The target is a protein from Halomonas that contains a gamma-butyrobetaine hydroxylase-like N-terminal domain, and the sequence used here may cover only one domain of it.

Target sequence: MTAIANSREHLRHTIAPPDGVHLNRRTREVEIRWPDGRTDRLACLTLRAACACSSCLHAKRSGRLALYDADITVVNAKPFGVSGLQLFFSDGHSRGVFPWAYLRELGGAE

The site lies along the target strand from D19 to N24, flanked by loop residues P18, R25 and R26. Strand residues A77, P79 and L85 and the helical W100 add a largely nonpolar surface beside it.

The binder is a nanobody, with this starting sequence: DVQLQASGGGSVQAGGSLRLSCVASQNLSSNAPMGWYRQVPGSQRERVALIQGFIHEHAGSVEGRFTISRDNAKNSIYLQMNNLKPEDSAVYYCRAEDGGDYWGQGTQVTVSS

The two are predicted to dock like this:
Amino acid sequence: MTAIANSREHLRHTIAPPDGVHLNRRTREVEIRWPDGRTDRLACLTLRAACACSSCLHAKRSGRLALYDADITVVNAKPFGVSGLQLFFSDGHSRGVFPWAYLRELGGAE
Amino acid sequence: DVQLQASGGGSVQAGGSLRLSCVASQNLSSNAPMGWYRQVPGSQRERVALIQGFIHEHAGSVEGRFTISRDNAKNSIYLQMNNLKPEDSAVYYCRAEDGGDYWGQGTQVTVSS
């Protein structure tokens, strides 16, 4: 957690679930509307490259060059409890669970 | 034993707009998948849009032109259809999955050039 995310007001509820998630297959983006009115548009390629599941982390730590299809899309998404979103990619990768705070950080970095 | 009533179809010129409505006869789970499908005679029904909870998507051919939405207080989903094209002409059906698989009777959309 960042120092900002550790503020007293955010310690018990890091990031509330979004008001909406739009899987935009035409633009290959996942659009997230947050409760504070901010909308983030995350490229599916960015999301695939940012996957932090154990397999993806292991591949990165081993120095393996990760090559993803330029036209990769998110073909499905499911809430993972109240904490995040499981993303299903067009390359068959579905192990990636993205916490809401992580998704919001990815949207802020762009 | 849920009944779905679809409405809002009609005839419109290309470039026009229509808004479809689908009302369920009973309260559905807020996370029940609901969607819009369309069928041209002689073809299979194709999914046009899907909404489940706060997650939604549209078929690529209608993305940017059609928008699915849901009003849980009214047990309803909607399909806002903008920039309509003749190829959008079809019978539009709503569907809900809540302990069973339920379909509305359909509403005809006809887009003339």

Both chains are numbered sequentially, without an antibody numbering scheme. The binder engages the site mainly through CDR2, where the backbones of F54 and H56 hydrogen-bond to the target strand and I55 and H58 add side-chain contacts. Framework residue E63 also reaches the target.

All structures and changes in binding described here come from computation, not experiment. Each variant is compared with the parent sequence, meaning the best design up to that point.

## Variant 1: I55V and E57L

For binding to the target, the CDR2 pair I55V and E57L is predicted to be strongly detrimental. In the parent sequence, I55 rests against target V21, L23, A77, K78 and P79, while E57 only grazes H22, L23, R25 and V75. The variant cannot be placed reliably on the target. Valine may underfill the nonpolar patch, and leucine removes a negative charge near R25, but the two effects cannot be separated.

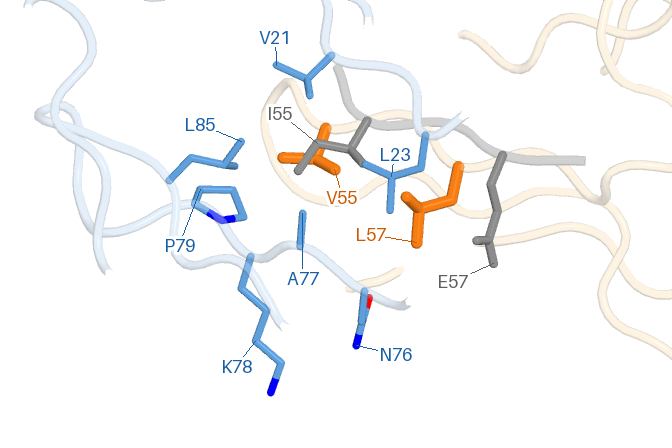
I55V and E57L near target V21, L23, A77 and P79, with old side chains gray, new ones orange and target residues blue. Here and below, any dashes link polar atoms that lie close in one sampled model; the text goes by what most predictions agree on, which may be fewer bonds.

## Variant 2: F54L

If F54L were made, binding would probably be about unchanged. The F54 ring contacts target P18, V21, P79 and W100. Leucine touches G20 and V21 instead and keeps the backbone hydrogen bond to V21. An aromatic ring therefore seems dispensable here, although the parent sequence retains it.

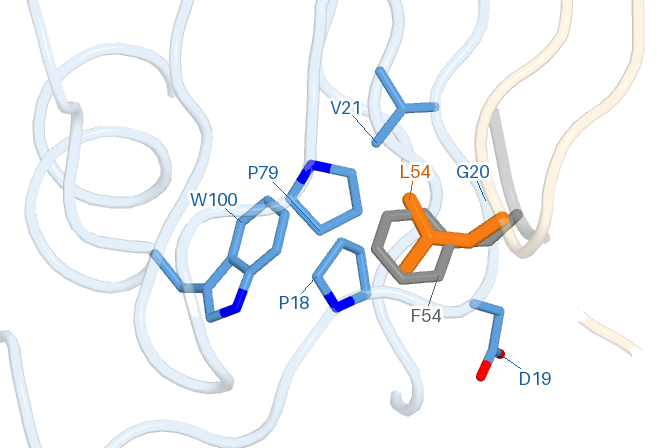
F54L with target P18, G20, V21, P79 and W100.

## Variant 3: H58Y

From what the model says, H58Y likely diminishes binding sharply. Binder H58 lies against target H22 and hydrogen-bonds to it, whereas tyrosine leaves the complex without a dependable structure. The larger ring may be hard to accommodate beside the strand.

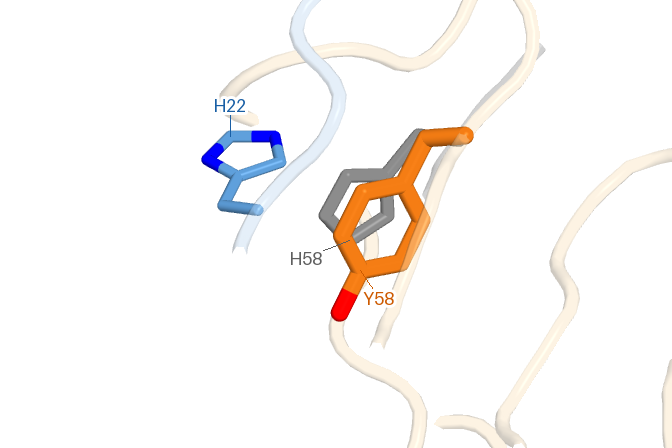
H58Y beside target H22.

## Variant 4: H58L

For binding to the target, H58L is predicted to be beneficial. Leucine gives up the hydrogen bond to target H22 and only brushes H22 and L23, so the contacts do not explain the gain. That bond is evidently not essential in the model. This variant becomes the parent sequence.

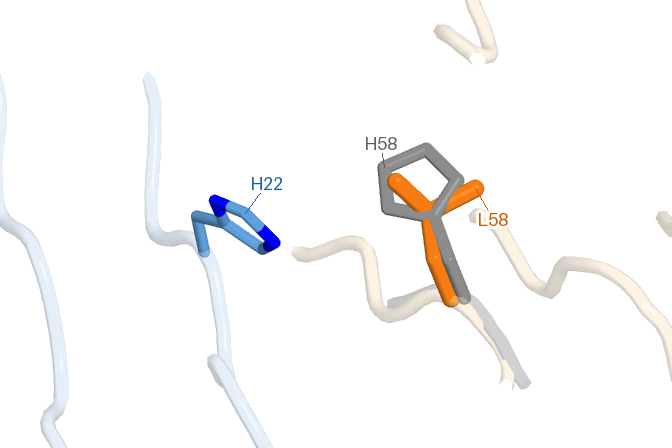
H58L beside target H22.

## Variant 5: L58I

If L58I were made, binding would probably be compromised. Both isomers make only glancing contact with target H22 and L23, and binder E57 even gains a contact with R25. The contacts offer no explanation, though isoleucine's branch next to the backbone may suit the local conformation less well. L58 stays.

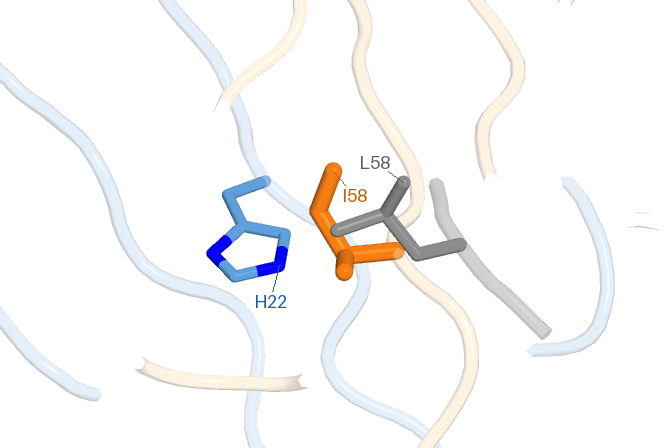
L58I beside target H22.

## Variant 6: F54W

From what the model says, F54W likely diminishes binding greatly. Phenylalanine fits among target P18, V21, P79 and W100, but with tryptophan no trustworthy binding arrangement emerges. Since the smaller leucine is tolerated, the double ring plausibly exceeds the available space.

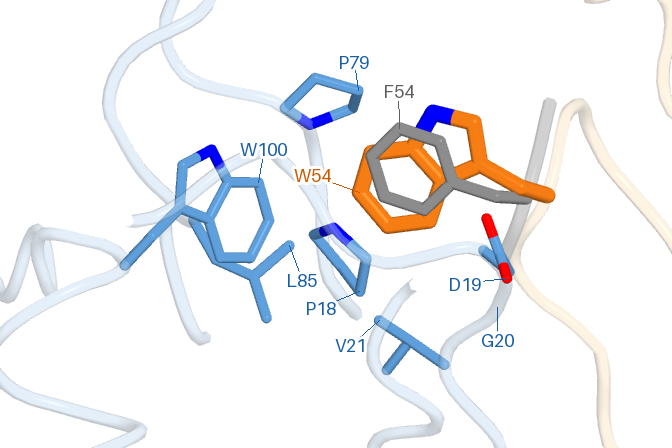
F54W with target P18, V21, P79, L85 and W100.

## Variant 7: F54Y and I55W

For binding to the target, combining F54Y with I55W is expected to be highly detrimental. The parent's F54 and I55 cover the nonpolar surface around target V21 and P79, with I55 now also reaching L85. The variant's position on the target is uncertain. Enlarging both neighbors may crowd this surface, but neither mutation can be blamed individually.

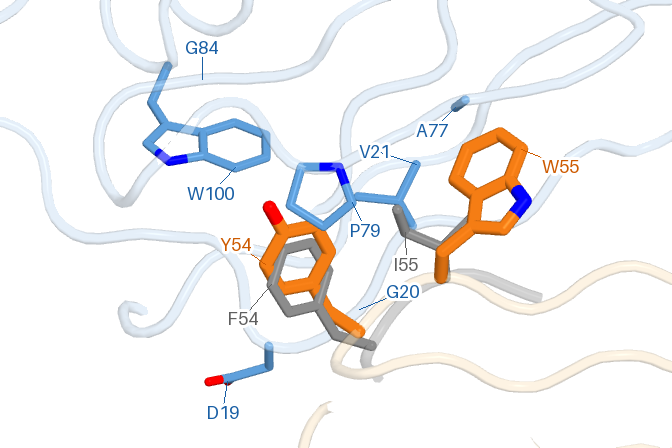
F54Y and I55W with target V21, A77, P79 and W100.

## Variant 8: F54P

If F54P were made, binding would probably be compromised. Proline keeps the backbone hydrogen bond to target V21 but loses the ring's contacts with P18, V21, P79 and W100. This suggests that backbone pairing needs support from a side chain that reaches the nonpolar surface.

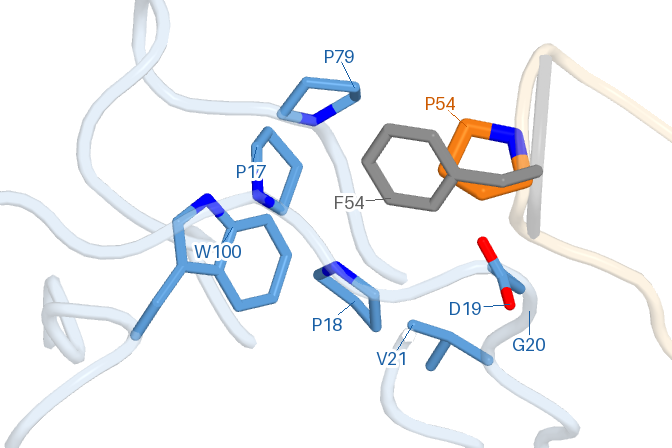
F54P with target P18, V21, P79 and W100.

## Variant 9: F54R

From what the model says, F54R likely diminishes binding. The parent's contacts around target V21 and W100 give way to a complex that cannot be modelled with confidence. A long, charged side chain is probably a poor match for this nonpolar spot, even with the acidic D19 nearby.

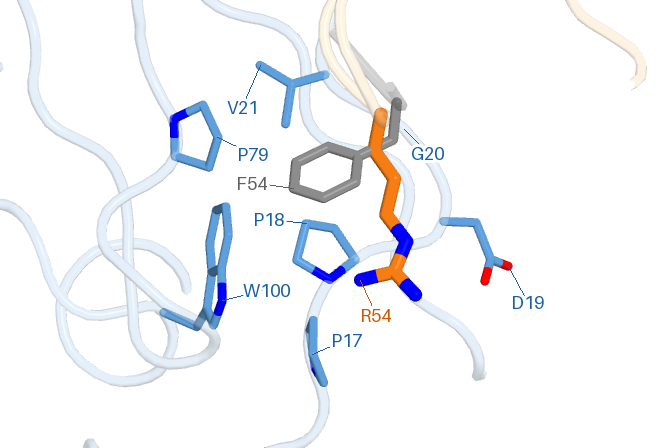
F54R with target P18, D19, V21, P79 and W100.

## Variant 10: I55Q

For binding to the target, I55Q is predicted to be severely detrimental. Isoleucine contacts target V21, L23, A77, K78, P79 and L85, while glutamine yields no reliable complex. Burying an amide among these mostly hydrocarbon groups would likely cost it hydrogen bonds to water with little in return.

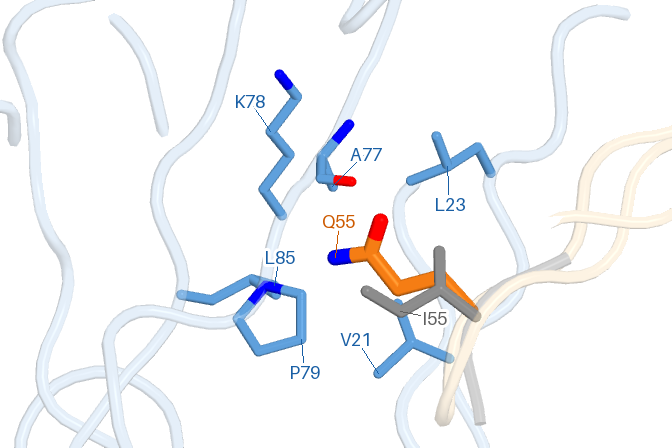
I55Q, with the variant laid onto the parent's pose, near target V21, L23, A77, P79 and L85.

## Variant 11: F54W and I55S

If F54W and I55S were made together, binding would probably be badly compromised. The parent's contacts around target V21 and P79 can no longer be assigned, because the binder's placement is unclear. F54W is already very unfavorable alone, so the result says little about serine, except that shrinking the neighbor does not rescue tryptophan.

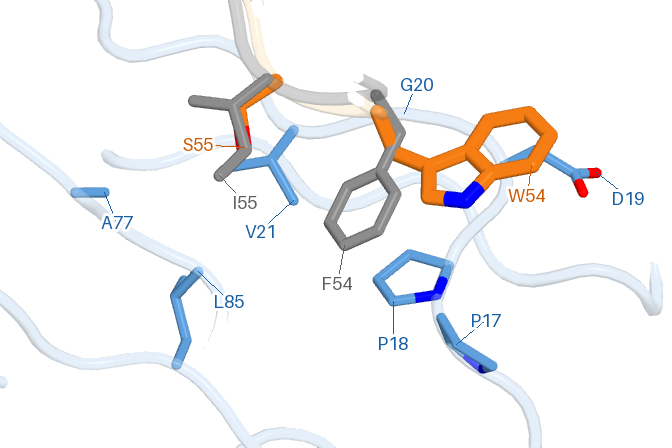
F54W and I55S, with the variant laid onto the parent's pose, near target P18, V21, A77 and L85.

## Variant 12: L58G

From what the model says, L58G likely diminishes binding by a wide margin. Leucine touches target H22 and L23 only lightly, yet glycine leaves the binding mode unresolved. Such slight contacts hardly account for the loss. Glycine's flexibility may loosen the segment that pairs with the target.

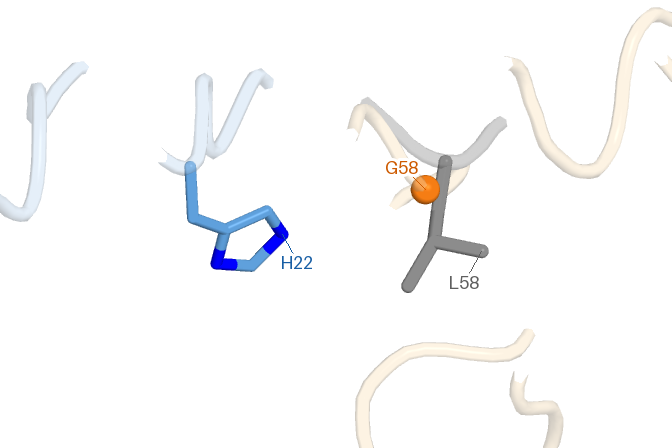
L58G beside target H22.

## Variant 13: I55L

For binding to the target, I55L is expected to be strongly detrimental. Leucine matches isoleucine in size and nonpolar character, but produces no convincing fit to the patch around target L23, A77 and P79. Shape seems to matter as well as polarity. Isoleucine's branching pattern may both fit the patch and favor an extended backbone.

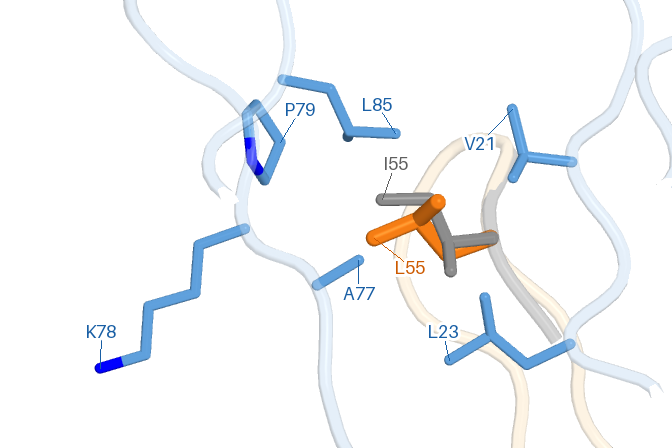
I55L with target V21, L23, A77, P79 and L85.

## Variant 14: H56T

If H56T were made, binding would probably be greatly improved. Binder H56 pairs through its backbone with target V21 and L23, bonds to the V21 backbone through its side chain, and leans on H22. Threonine preserves those bonds and now hydrogen-bonds to H22 through both backbone and side chain.

Binder L58 and E63 also settle against H22, while F54 loses contact with P18, and I55 with V21 and L85. The new hydrogen bonds, together with threonine's preference for strands, plausibly outweigh these losses. H56T joins the parent sequence.

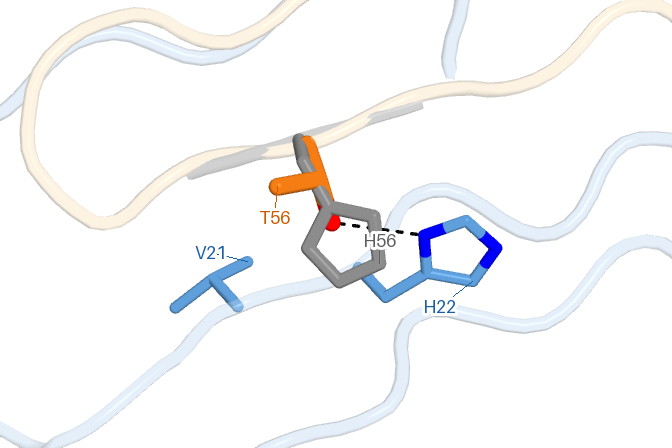
H56T with target V21 and H22.

## Variant 15: G53N and F54I

From what the model says, the pair G53N and F54I likely enhances binding. G53 has no persistent target contact, whereas N53 rests on P79. I54 gives up phenylalanine's contact with P79, keeps V21, W100 and the backbone bond, and adds P18 and D19. Binder I55 regains V21 and leaves K78.

The two new residues appear to cover more of the site between them, though neither can be credited alone. Both are carried forward.

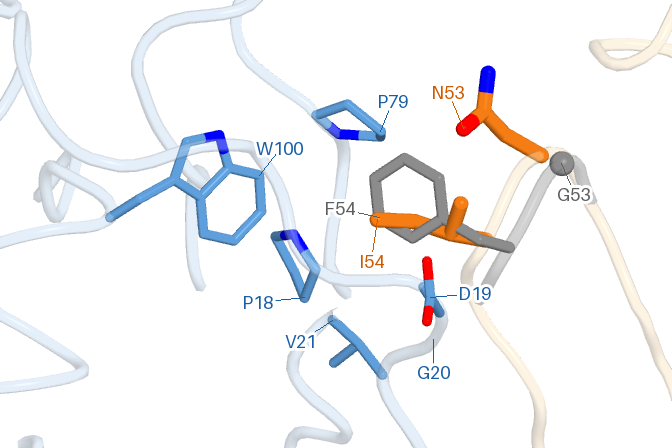
G53N and F54I with target P18, D19, V21, P79 and W100.

## Variant 16: A32S and L58N

For binding to the target, A32S together with L58N is predicted to be roughly neutral. Binder position 32, in CDR1, makes no lasting target contact as either residue, and N58 lies against target H22 as L58 does. Binder E57 loses its contact with L23, and E63 its hydrogen bond to N24. Position 58 may thus accept a polar residue shaped like leucine, although A32S could mask an effect. Neither mutation is kept.

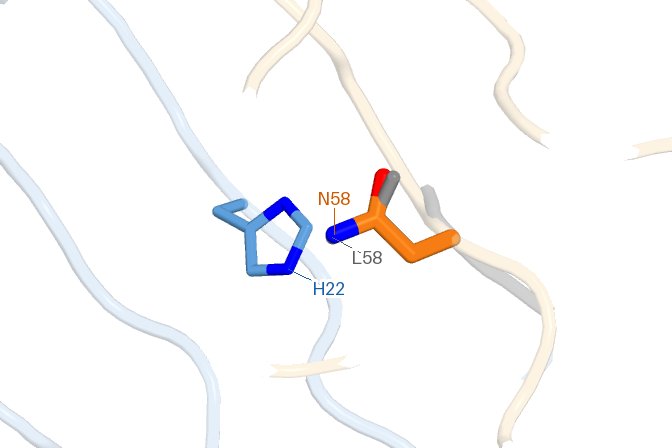
L58N beside target H22.

## What the target asks of a binder

The best design carries G53N, F54I, H56T and H58L. Its interface is modelled with confidence, and its predicted binding is far better than that of the starting design.

Final sequence: DVQLQASGGGSVQAGGSLRLSCVASQNLSSNAPMGWYRQVPGSQRERVALIQNIITELAGSVEGRFTISRDNAKNSIYLQMNNLKPEDSAVYYCRAEDGGDYWGQGTQVTVSS

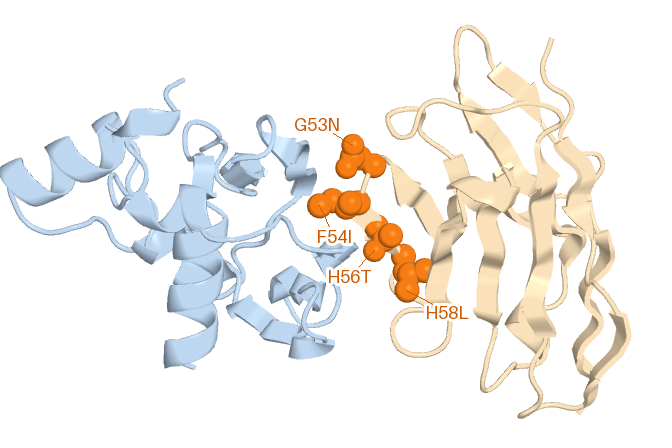
The whole final complex, with the target pale blue, the binder pale orange and side chains that differ from the start as orange spheres.

The predictions favor a CDR2 that pairs its backbone with target V21 and L23 through binder positions 54 and 56. Position 54 suits a medium-sized nonpolar side chain, with isoleucine doing best when accompanied by N53 against P79. Position 55 favors isoleucine for the patch of V21, L23, A77 and P79. At position 56, threonine's hydrogen bonding to H22 accompanies the largest predicted gain.

Beside H22, position 58 favors leucine and may tolerate asparagine. Binder E57 forms a salt bridge with target R25, and E63 hydrogen-bonds to H22 and N24 despite lying near the like-charged target E31. Neither glutamate is tested on its own.

The predictions argue against tryptophan, proline or arginine at 54, against glutamine or even leucine at 55, and against tyrosine, glycine or isoleucine at 58.